# An antibody Fv against a cyanobacterial DUF1508 protein

## The target surface

The binder covers the target's C-terminal helix and a neighbouring strand, a surface that mixes aromatic, polar and charged side chains. The target is a DUF1508 domain-containing protein from Cyanophyceae.

Target sequence: MPDKIHLILHLGEKLDHLLIVMHRENQGWLFRLVDSEGKILQEQTGFKQAIAAEEQGKQWLSEYLYSL

Starting Fv: VH: EVQLQQSGAELVKPGASVKLSCTASGFTSEIRFMHWVKQRPEKGLEWIGRINLRNGKTKYDPKFQDKATITADTSSNTAYLQLSSLTSEDTAVYYCAGGVDFKLKYWGQGTTLTVSS VL: DIQMTQSPASLSASVGETVTITCRASGNIYSNLAWYQQKQGKSPQLLVYNAHYLEDGVPSRFSGSGSGTQYSLKINSLQPEDFGSYYCQHKDLYTVTFGGGTKLEIK

Computed backbone of the complex, before any changes:
């Protein structure tokens, strides 16, 4: 399966963070969390389902912004 | 470039306490978390815990919860590691390490602590 | 409660050989793994992050691979300066876990 963007969400208190959920041929489903300056804060790969990557990415962002 | 500068070597007696420091300089906006890592002679790296330099919140490895206290002075970009009730098992090199992303990109030079009677 | 098992504990190899060091996680870590090099008497230095990305300034003879629970660091055409210890590291949002380390000795 070729590379495919599944969704892009603007998240965070000012909607200034980006959660990207996509599929890559050699990595499966992944999320990528990007800050307001374009820096990749976190990326995790190898999810079997897009929704799993999405939920994990939202958790990382919530913890990054709220708890960390 | 970010640099982490640690306090100097310490020689202390069992039962005492010690407070080690780590100061970030350079592009300090790239340091949000400061981690402390222990390395005993001929042993691997052991994570002690970390502090968020912006809000002071901490997390510890359970093995160190009763041994270590991590604090910070956000105005000076300095984190501290206090170790209590020292024993010979605390003899080690202690590193600070940090970044804004979740990798340990920047490392201090290490502080040698020797606990000897 | 992710445990990291790193192997081998020590390894001897000649200049010019290719070596592989492995790290196995007790559960899926989703490529959230880094590799560090520590030369004797020095601080650790980041080599690879997110299992596959090479840190800036690291020679291209280093590469990371793997997925799920098993990950590897490969050093092609081993050089004398590659002598030292290597550690894998998993980090979740709150905690950090290091592998036990691999001491690489040059024959």
């Amino acid at each position: 399966m070729p590379d495919k963007i599944h969704l892009i969400l603007h998240l965070g208190e000012k909607l200034d963070h980006l959660l990207i959920v996509m599929h890559r041929e050699n990595q499966g489903w992944l999320f990528r969390l990007v800050d307001s300056e374009g820096k990749i804060l976190q990326e995790q790969t190898g999810f079997k389902q897009a929704i799993a990557a999405e939920e994990q990415g939202k958790q990382w962002l919530s913890e990054y912004l709220y708890s960390l | 470039e970010v640099q982490l500068q640690q306090s100097g070597a310490e020689l202390v007696k069992p039962g005492a306490s010690v407070k080690l420091s780590c100061t970030a300089s350079g592009f300090t906006s790239e340091i949000r978390f400061m981690h402390w890592v222990k390395q005993r002679p001929e042993k691997g790296l052991e994570w002690i815990g970390r502090i968020n330099l912006r809000n002071g919140k901490t997390k510890y490895d359970p093995k160190f919860q009763d041994k270590a206290t991590i604090t910070a002075d956000t105005s000076s970009n300095t984190a501290y590691l206090q170790l209590s009730s020292l024993t010979s098992e605390d003899t080690a090199v202690y590193y600070c390490a940090g970044g804004v992303d979740f990798k340990l990109k920047y490392w201090g030079q290490g502080t040698t602590l020797t606990v000897s009677s | 409660d992710i445990q990291m098992t790193q192997s081998p504990a020590s390894l001897s190899a000649s200049v010019g050989e290719t070596v592989t060091i492995t790290c196995r996680a007790s559960g899926n870590i989703y490529s959230n793994l880094a590799w560090y090099q520590q030369k004797q008497g020095k601080s650790p230095q980041l080599l690879v992050y997110n299992a596959h990305y090479l840190e800036d300034g690291v020679p291209s003879r280093f590469s990371g691979s793997g997925s799920g629970t098993q990950y590897s660091l490969k050093i092609n055409s081993l050089q004398p300066e590659d002598f030292g210890s290597y550690y894998c590291q998993h980090k979740d949002l709150y905690t950090v876990t290091f592998g036990g380390g691999t001491k690489l000795e040059i024959k």

Structures are computed, and every effect is inferred by comparing predicted complexes, with nothing measured. Numbering is sequential along each chain and follows no antibody scheme. Binder residues are marked heavy or light, and all others belong to the target. Each candidate is compared with the parent, the best design up to that point.

## Loops along the C-terminal helix

The first candidate pairs light L93E and Y94F in CDR-L3, and is predicted to weaken the interaction greatly. In the parent, light Leu93 rests against Trp60 and Glu63, while light Tyr94 hydrogen-bonds to Glu63 and touches Leu68. The candidate cannot be placed reliably, so its contacts are unknown. A new carboxylate beside Glu63, together with the loss of a hydroxyl donor, is a plausible cause.

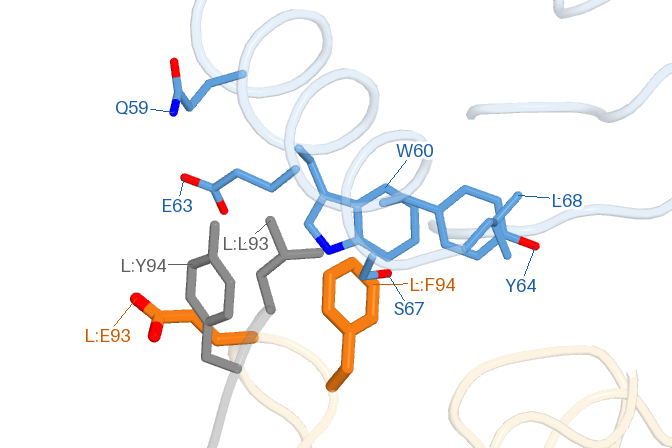
Light L93E and Y94F near target Trp60, Glu63 and Leu68, with old side chains gray, new ones orange and target residues blue. These views use one predicted model apiece and draw its polar contacts as dashes; the text follows the consensus of the predictions, so the two can differ.

If heavy F102V and light Y94L are introduced, binding is expected to weaken. Heavy Phe102, in CDR-H3, lies against Gln42, Trp60 and Tyr64, spanning strand and helix. Valine probably lacks that reach, and leucine cannot donate the hydrogen bond of light Tyr94, although the modelled arrangement is too uncertain to confirm either explanation.

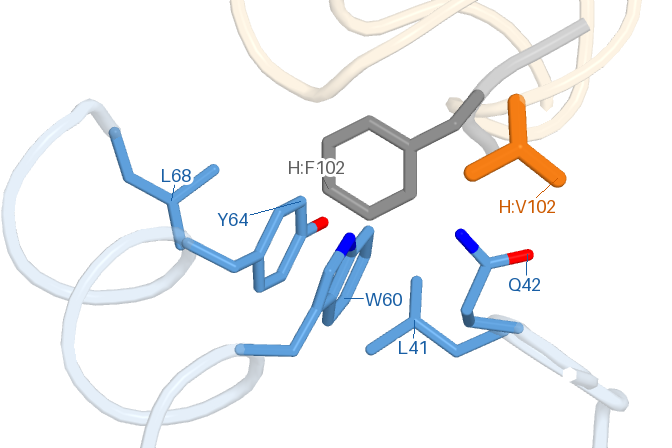
Heavy F102V with target Gln42, Trp60 and Tyr64.

For heavy F33L in CDR-H1 with heavy K57P in CDR-H2, predicted binding shows no clear movement. Heavy Phe33 meets Leu68 and heavy Lys57 grazes Tyr66 and Ser67, whereas neither replacement keeps a stable contact. Both original contacts therefore seem to contribute little.

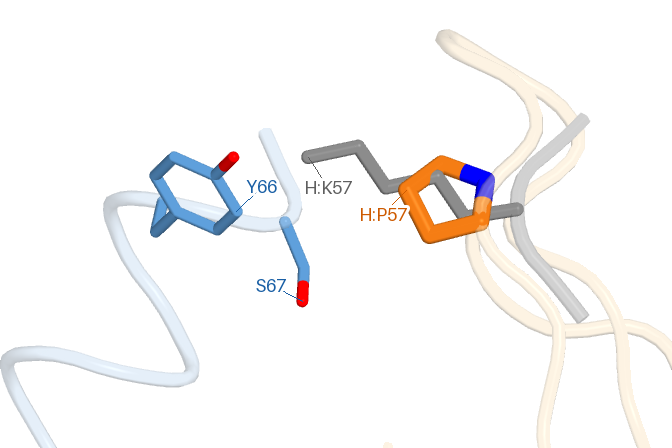
Heavy K57P with target Tyr66 and Ser67.

The main point about heavy E30I, F33Y and N52L is that they are predicted to strengthen the interaction. Heavy Tyr33 exchanges the phenylalanine's contact with Leu68 for one with Ser67, and its hydroxyl bonds to Glu63. In CDR-H2, heavy Leu52 lies on Tyr66 and Ser67, where the asparagine touched Leu68 and bonded to its backbone. Nearby, heavy Arg54 gains hydrogen bonds to the backbone of Tyr66 and Leu68, and heavy Asn55 gains one to Tyr66. In CDR-H1, heavy Ile30 gives up a marginal contact with Lys39. A better fit around the helix end is the likely benefit, though no substitution can be credited alone. This candidate becomes the parent.

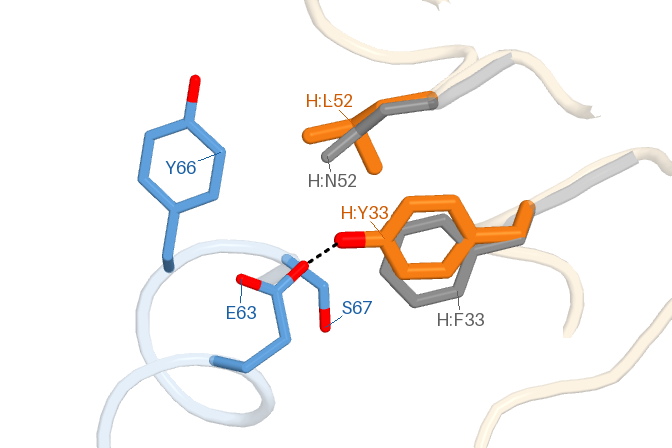
Heavy F33Y and N52L with target Glu63, Tyr66 and Ser67, the old binder superposed on the new pose.

## CDR-H3, CDR-L3 and the interface rim

If heavy D101Y is combined with light K91D and L93V, modelled binding weakens. The Fv also adopts a different pose. In CDR-H3, heavy position 101 trades a salt bridge with Lys39 for contact with Glu55. In CDR-L3, light position 91 loses its faint contact with Trp60, and light position 93 moves from Gln59 and Trp60 to Leu11, Lys58, Leu61 and Ser62, with a backbone hydrogen bond to the serine. The lost charge pair may have helped fix the original orientation.

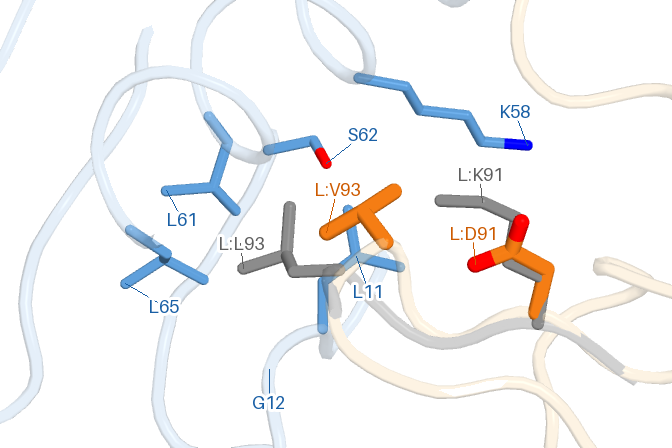
Light L93V and K91D with target Leu11, Lys58, Leu61 and Ser62, the old binder superposed on the new pose.

For heavy S29F, K57N and K103R, one in each heavy CDR, the direction of predicted binding is upward. The contacts offer little explanation. Heavy position 29 stays off the target, heavy Asn57 only brushes Tyr66, and heavy Arg103 keeps a positive charge near the similarly charged Lys39. Elsewhere, light Tyr53 gains a hydrogen bond to target Arg32, and light Asn32 loses one to Gln42. All three substitutions are carried forward.

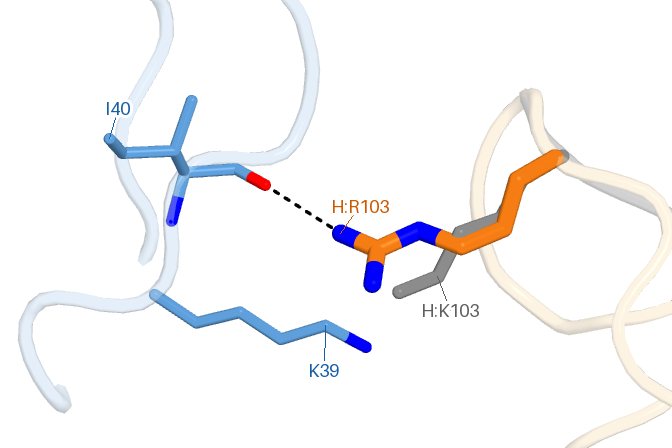
Heavy K103R with target Lys39 and Ile40.

The notable feature of heavy G99A with light Y94S is a predicted strengthening of the interaction. Neither new residue touches the target consistently, and the bond from light Tyr53 to target Arg32 disappears, so contacts do not explain the gain. Alanine may stiffen the base of CDR-H3. Light Tyr94 only skims Glu63 in this parent, which could be why it is dispensable. The pair is retained in the next parent.

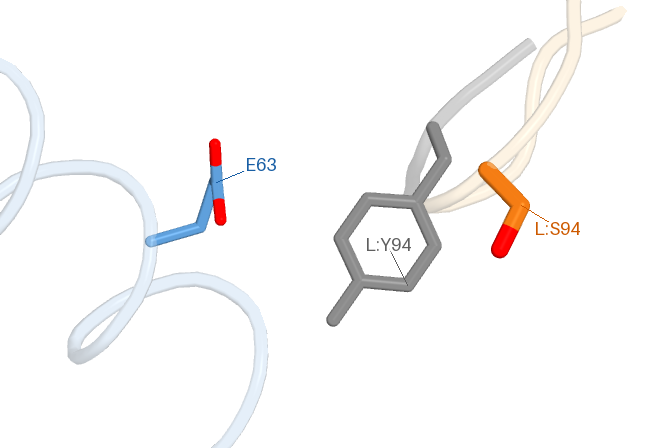
Light Y94S with target Glu63.

## The strand edge and the helix face

If heavy R54N is introduced with light Y30R and Y53P, binding is expected to weaken sharply. In the parent, heavy Arg54 holds the backbone at the helix end, and light Tyr53 in CDR-L2 touches and hydrogen-bonds to Glu43. Light Tyr30 in CDR-L1 lies along Gln44, Thr45, Gly46 and Phe47, pairing its backbone with that of Thr45. No dependable pose emerges for the candidate, perhaps because both sides of the interface are disturbed at once.

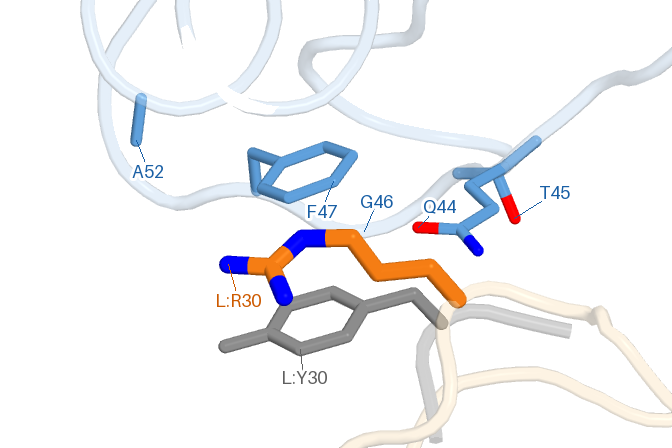
Light Y30R with target Gln44 to Phe47, the variant superposed on the parent's pose.

For heavy R54S with heavy F102L, predicted binding moves downward. Heavy Ser54 is barely in contact with Ser67 and lacks the arginine's bonds to the Tyr66 and Leu68 backbone. Heavy Leu102 reaches only Trp60, where the phenylalanine also meets Gln42, Glu63 and Tyr64. Either loss could matter, since arginine suits the exposed carbonyls at a helix end and a flat ring suits a site lined by aromatics.

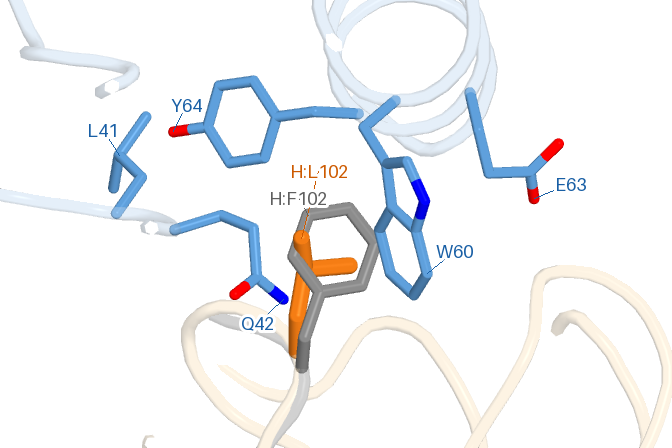
Heavy F102L with target Gln42, Trp60, Glu63 and Tyr64.

Taken together, heavy R32H, heavy Y33L and light L93M weaken the modelled interaction. In CDR-H1, heavy His32 preserves the arginine's contacts with Ser67 and Leu68, but heavy Leu33 loses both Ser67 and the hydrogen bond to Glu63. Light Met93 keeps Gln59 and Trp60 while releasing Glu63, as heavy Phe102 also does. Leucine at heavy position 33 appeared harmless earlier, but there it replaced a phenylalanine with no hydrogen bond to lose.

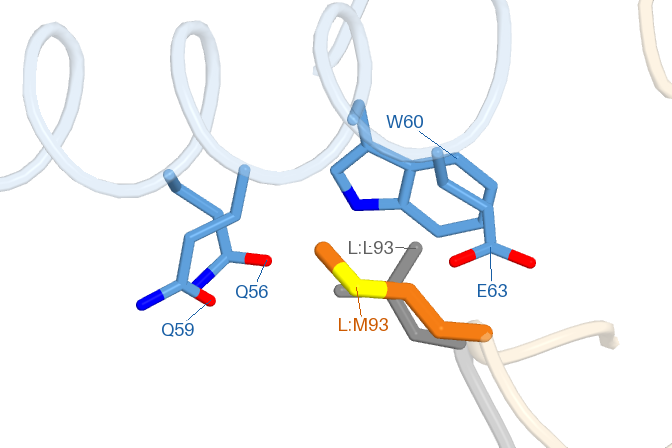
Light L93M with target Gln59, Trp60 and Glu63.

If heavy F102L is instead paired with light Y30V, predicted binding falls steeply. Heavy Leu102 again meets only Trp60, and heavy Asp101 loses contact with Leu41. Light Val30 retains the backbone pairing with Thr45 and touches Gln44 and Phe47, but no longer covers Gly46. New hydrogen bonds from light Asn28 to the Gly46 backbone and from light Asn50 to Gln42 do not compensate. Glycine leaves the backbone exposed, which probably suits the flat tyrosine ring better than a branched side chain.

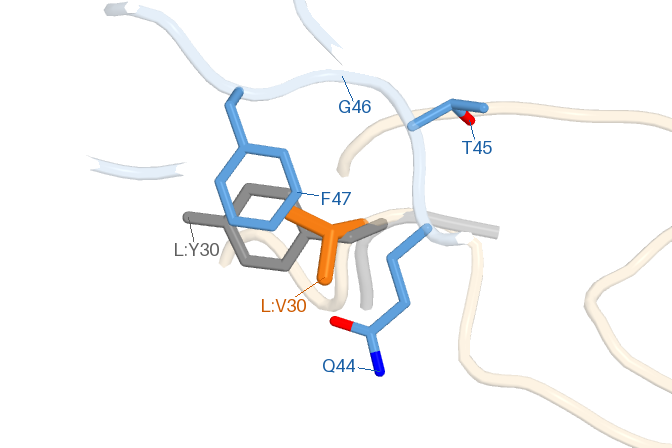
Light Y30V with target Gln44, Thr45, Gly46 and Phe47.

For heavy Y33K with light L93A, the predicted direction is strongly downward. Although lysine could in principle pair with Glu63, heavy Lys33 makes only glancing contact with it and Ser67. Light Ala93 keeps Glu63 but falls short of Gln59 and Trp60. Heavy Asn55 also loses its bond to Tyr66, and heavy Phe102 its contact with Glu63. Shape appears to matter here in a way that complementary charge cannot replace.

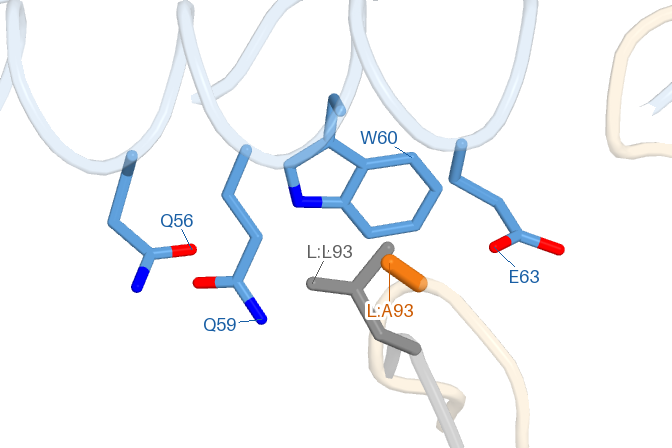
Light L93A with target Gln59, Trp60 and Glu63.

## CDR-L1, CDR-H2 and their partners

The central finding for light N32D with light L93V is a weaker predicted interaction. The contacts do not account for it. In CDR-L1, light Asp32 keeps the asparagine's contact with Gln44 and adds hydrogen bonds to Gln42 and Gln44, while light Val93 touches Gln59, Trp60 and Glu63 just as leucine does. Burying a carboxylate may cost more than the bonds return, or valine may fit less closely.

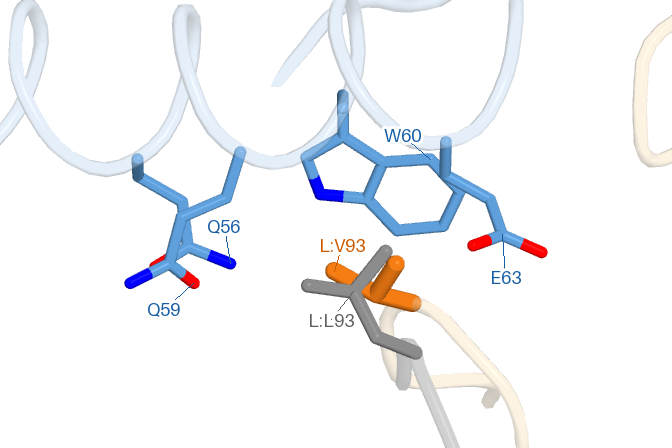
Light L93V with target Gln59, Trp60 and Glu63.

If heavy N55D is introduced with light Y30G and L93V, binding is expected to be much weaker. Heavy Asp55 still bonds to Tyr66, and light Val93 keeps the leucine's partners. Light Gly30 preserves the backbone pairing with Thr45 but loses all packing along the strand. Contacts also lapse between light Asn32 and Gln44, light Tyr53 and Glu43, and heavy Phe102 and Glu63, although light Asn28 gains a bond to the Gly46 backbone. The ring of light Tyr30 may thus help seat its neighbours.

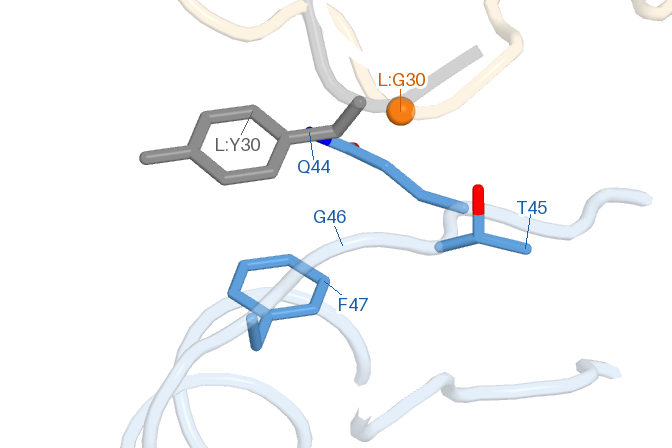
Light Y30G with target Gln44, Thr45, Gly46 and Phe47.

For heavy R50Y, R54Y and N57L, all in CDR-H2, computed binding declines. Heavy Arg50 forms a salt bridge with Glu63, which the tyrosine scarcely reaches. Heavy Tyr54 gives up the backbone bonds to Tyr66 and Leu68, leaving only a slight touch on Leu68. Heavy Leu57 sits more firmly on Tyr66 than the asparagine does, but this apparently cannot offset the lost polar contacts.

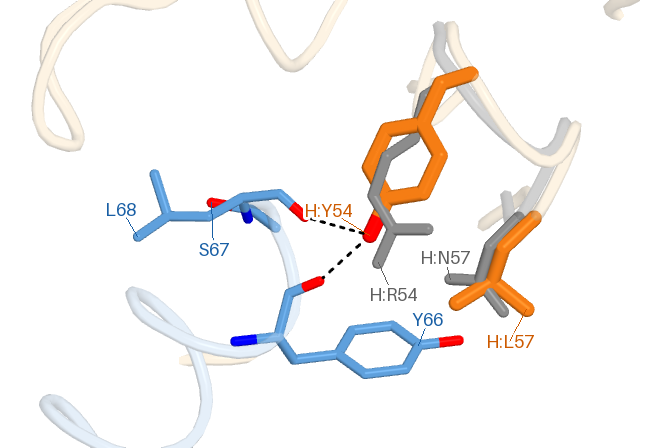
Heavy R54Y and N57L with target Tyr66, Ser67 and Leu68.

The main result for heavy Y33K with light Y30D and N32L is a greatly weakened predicted interaction. The substitutions replace the tyrosine that bonds to Glu63, the tyrosine that covers the strand, and the amide against Gln44. No trustworthy pose is obtained, so the new contacts are unknown, but the outcome agrees with earlier candidates that remove either tyrosine.

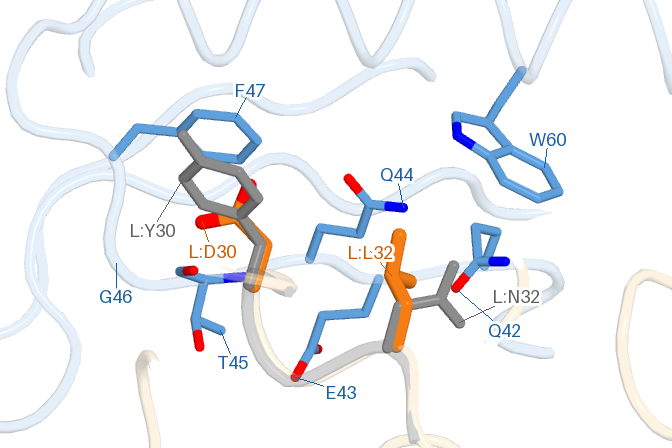
Light Y30D and N32L with target Gln42 to Phe47 and Trp60, the variant superposed on the parent's pose.

If light S31D, N32S and L93V are introduced, modelled binding weakens. The contacts again leave this unexplained. In CDR-L1, light Asp31 keeps the serine's hydrogen bond to Thr45, light Ser32 still meets Gln44, and the light Ile29 backbone gains a bond to Gln44. Light Val93 retains the leucine's partners. Every candidate carrying this valine fares worse than its parent, but it is never tested alone.

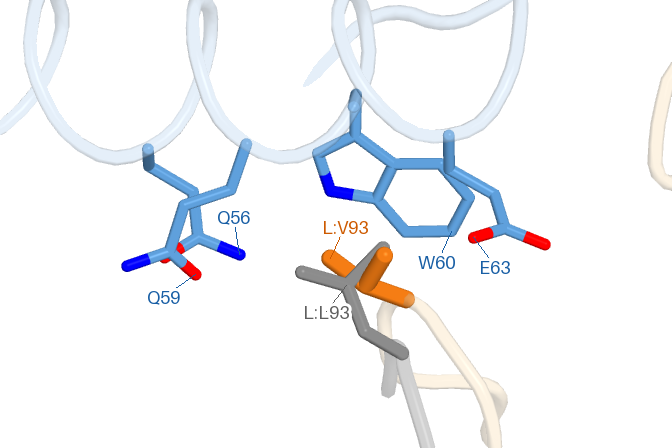
Light L93V with target Gln56, Gln59, Trp60 and Glu63.

## The assembled interface

The best design overall is the parent established by heavy G99A and light Y94S. It also carries heavy S29F, E30I, F33Y, N52L, K57N and K103R. Its interface is modelled with confidence, and its predicted binding is far better than that of the starting Fv.

Final Fv: VH: EVQLQQSGAELVKPGASVKLSCTASGFTFIIRYMHWVKQRPEKGLEWIGRILLRNGNTKYDPKFQDKATITADTSSNTAYLQLSSLTSEDTAVYYCAGAVDFRLKYWGQGTTLTVSS VL: DIQMTQSPASLSASVGETVTITCRASGNIYSNLAWYQQKQGKSPQLLVYNAHYLEDGVPSRFSGSGSGTQYSLKINSLQPEDFGSYYCQHKDLSTVTFGGGTKLEIK

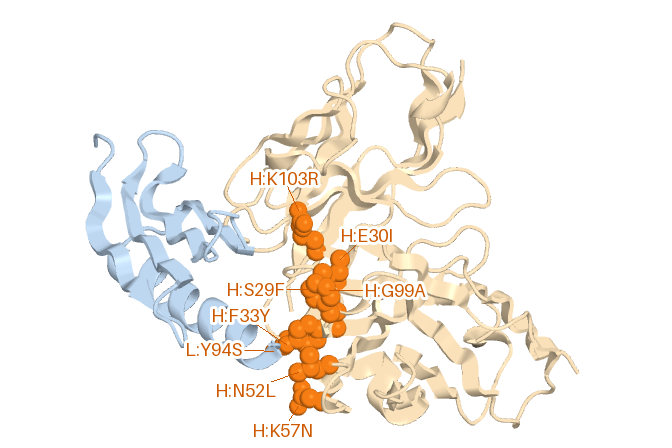
The whole final complex, with the target pale blue, the binder pale orange and side chains that differ from the start as orange spheres.

Because substitutions arrive in groups, preferences at single positions remain inferences. The predictions favor an aromatic ring at light position 30, lying over Gly46 beside the backbone pairing with Thr45, and another at heavy position 102, against Trp60 and Tyr64. Leucine is preferred at light position 93, on Gln59 and Trp60. Around Glu63 they favor the hydroxyl of heavy Tyr33 and the charge of heavy Arg50. At the helix end, heavy Leu52 supplies nonpolar packing, while heavy Arg54 and Asn55 supply hydrogen bonds. Heavy Asp101 pairs with Lys39, and neutral polar groups at light positions 31, 32 and 53 suit the strand.

Heavy position 57 and light position 94 appear more tolerant. The predictions argue against replacing the central rings with smaller or flexible side chains, removing the CDR-H2 arginines, or adding acidic residues to CDR-L1 and CDR-L3, even where these offer an extra hydrogen bond.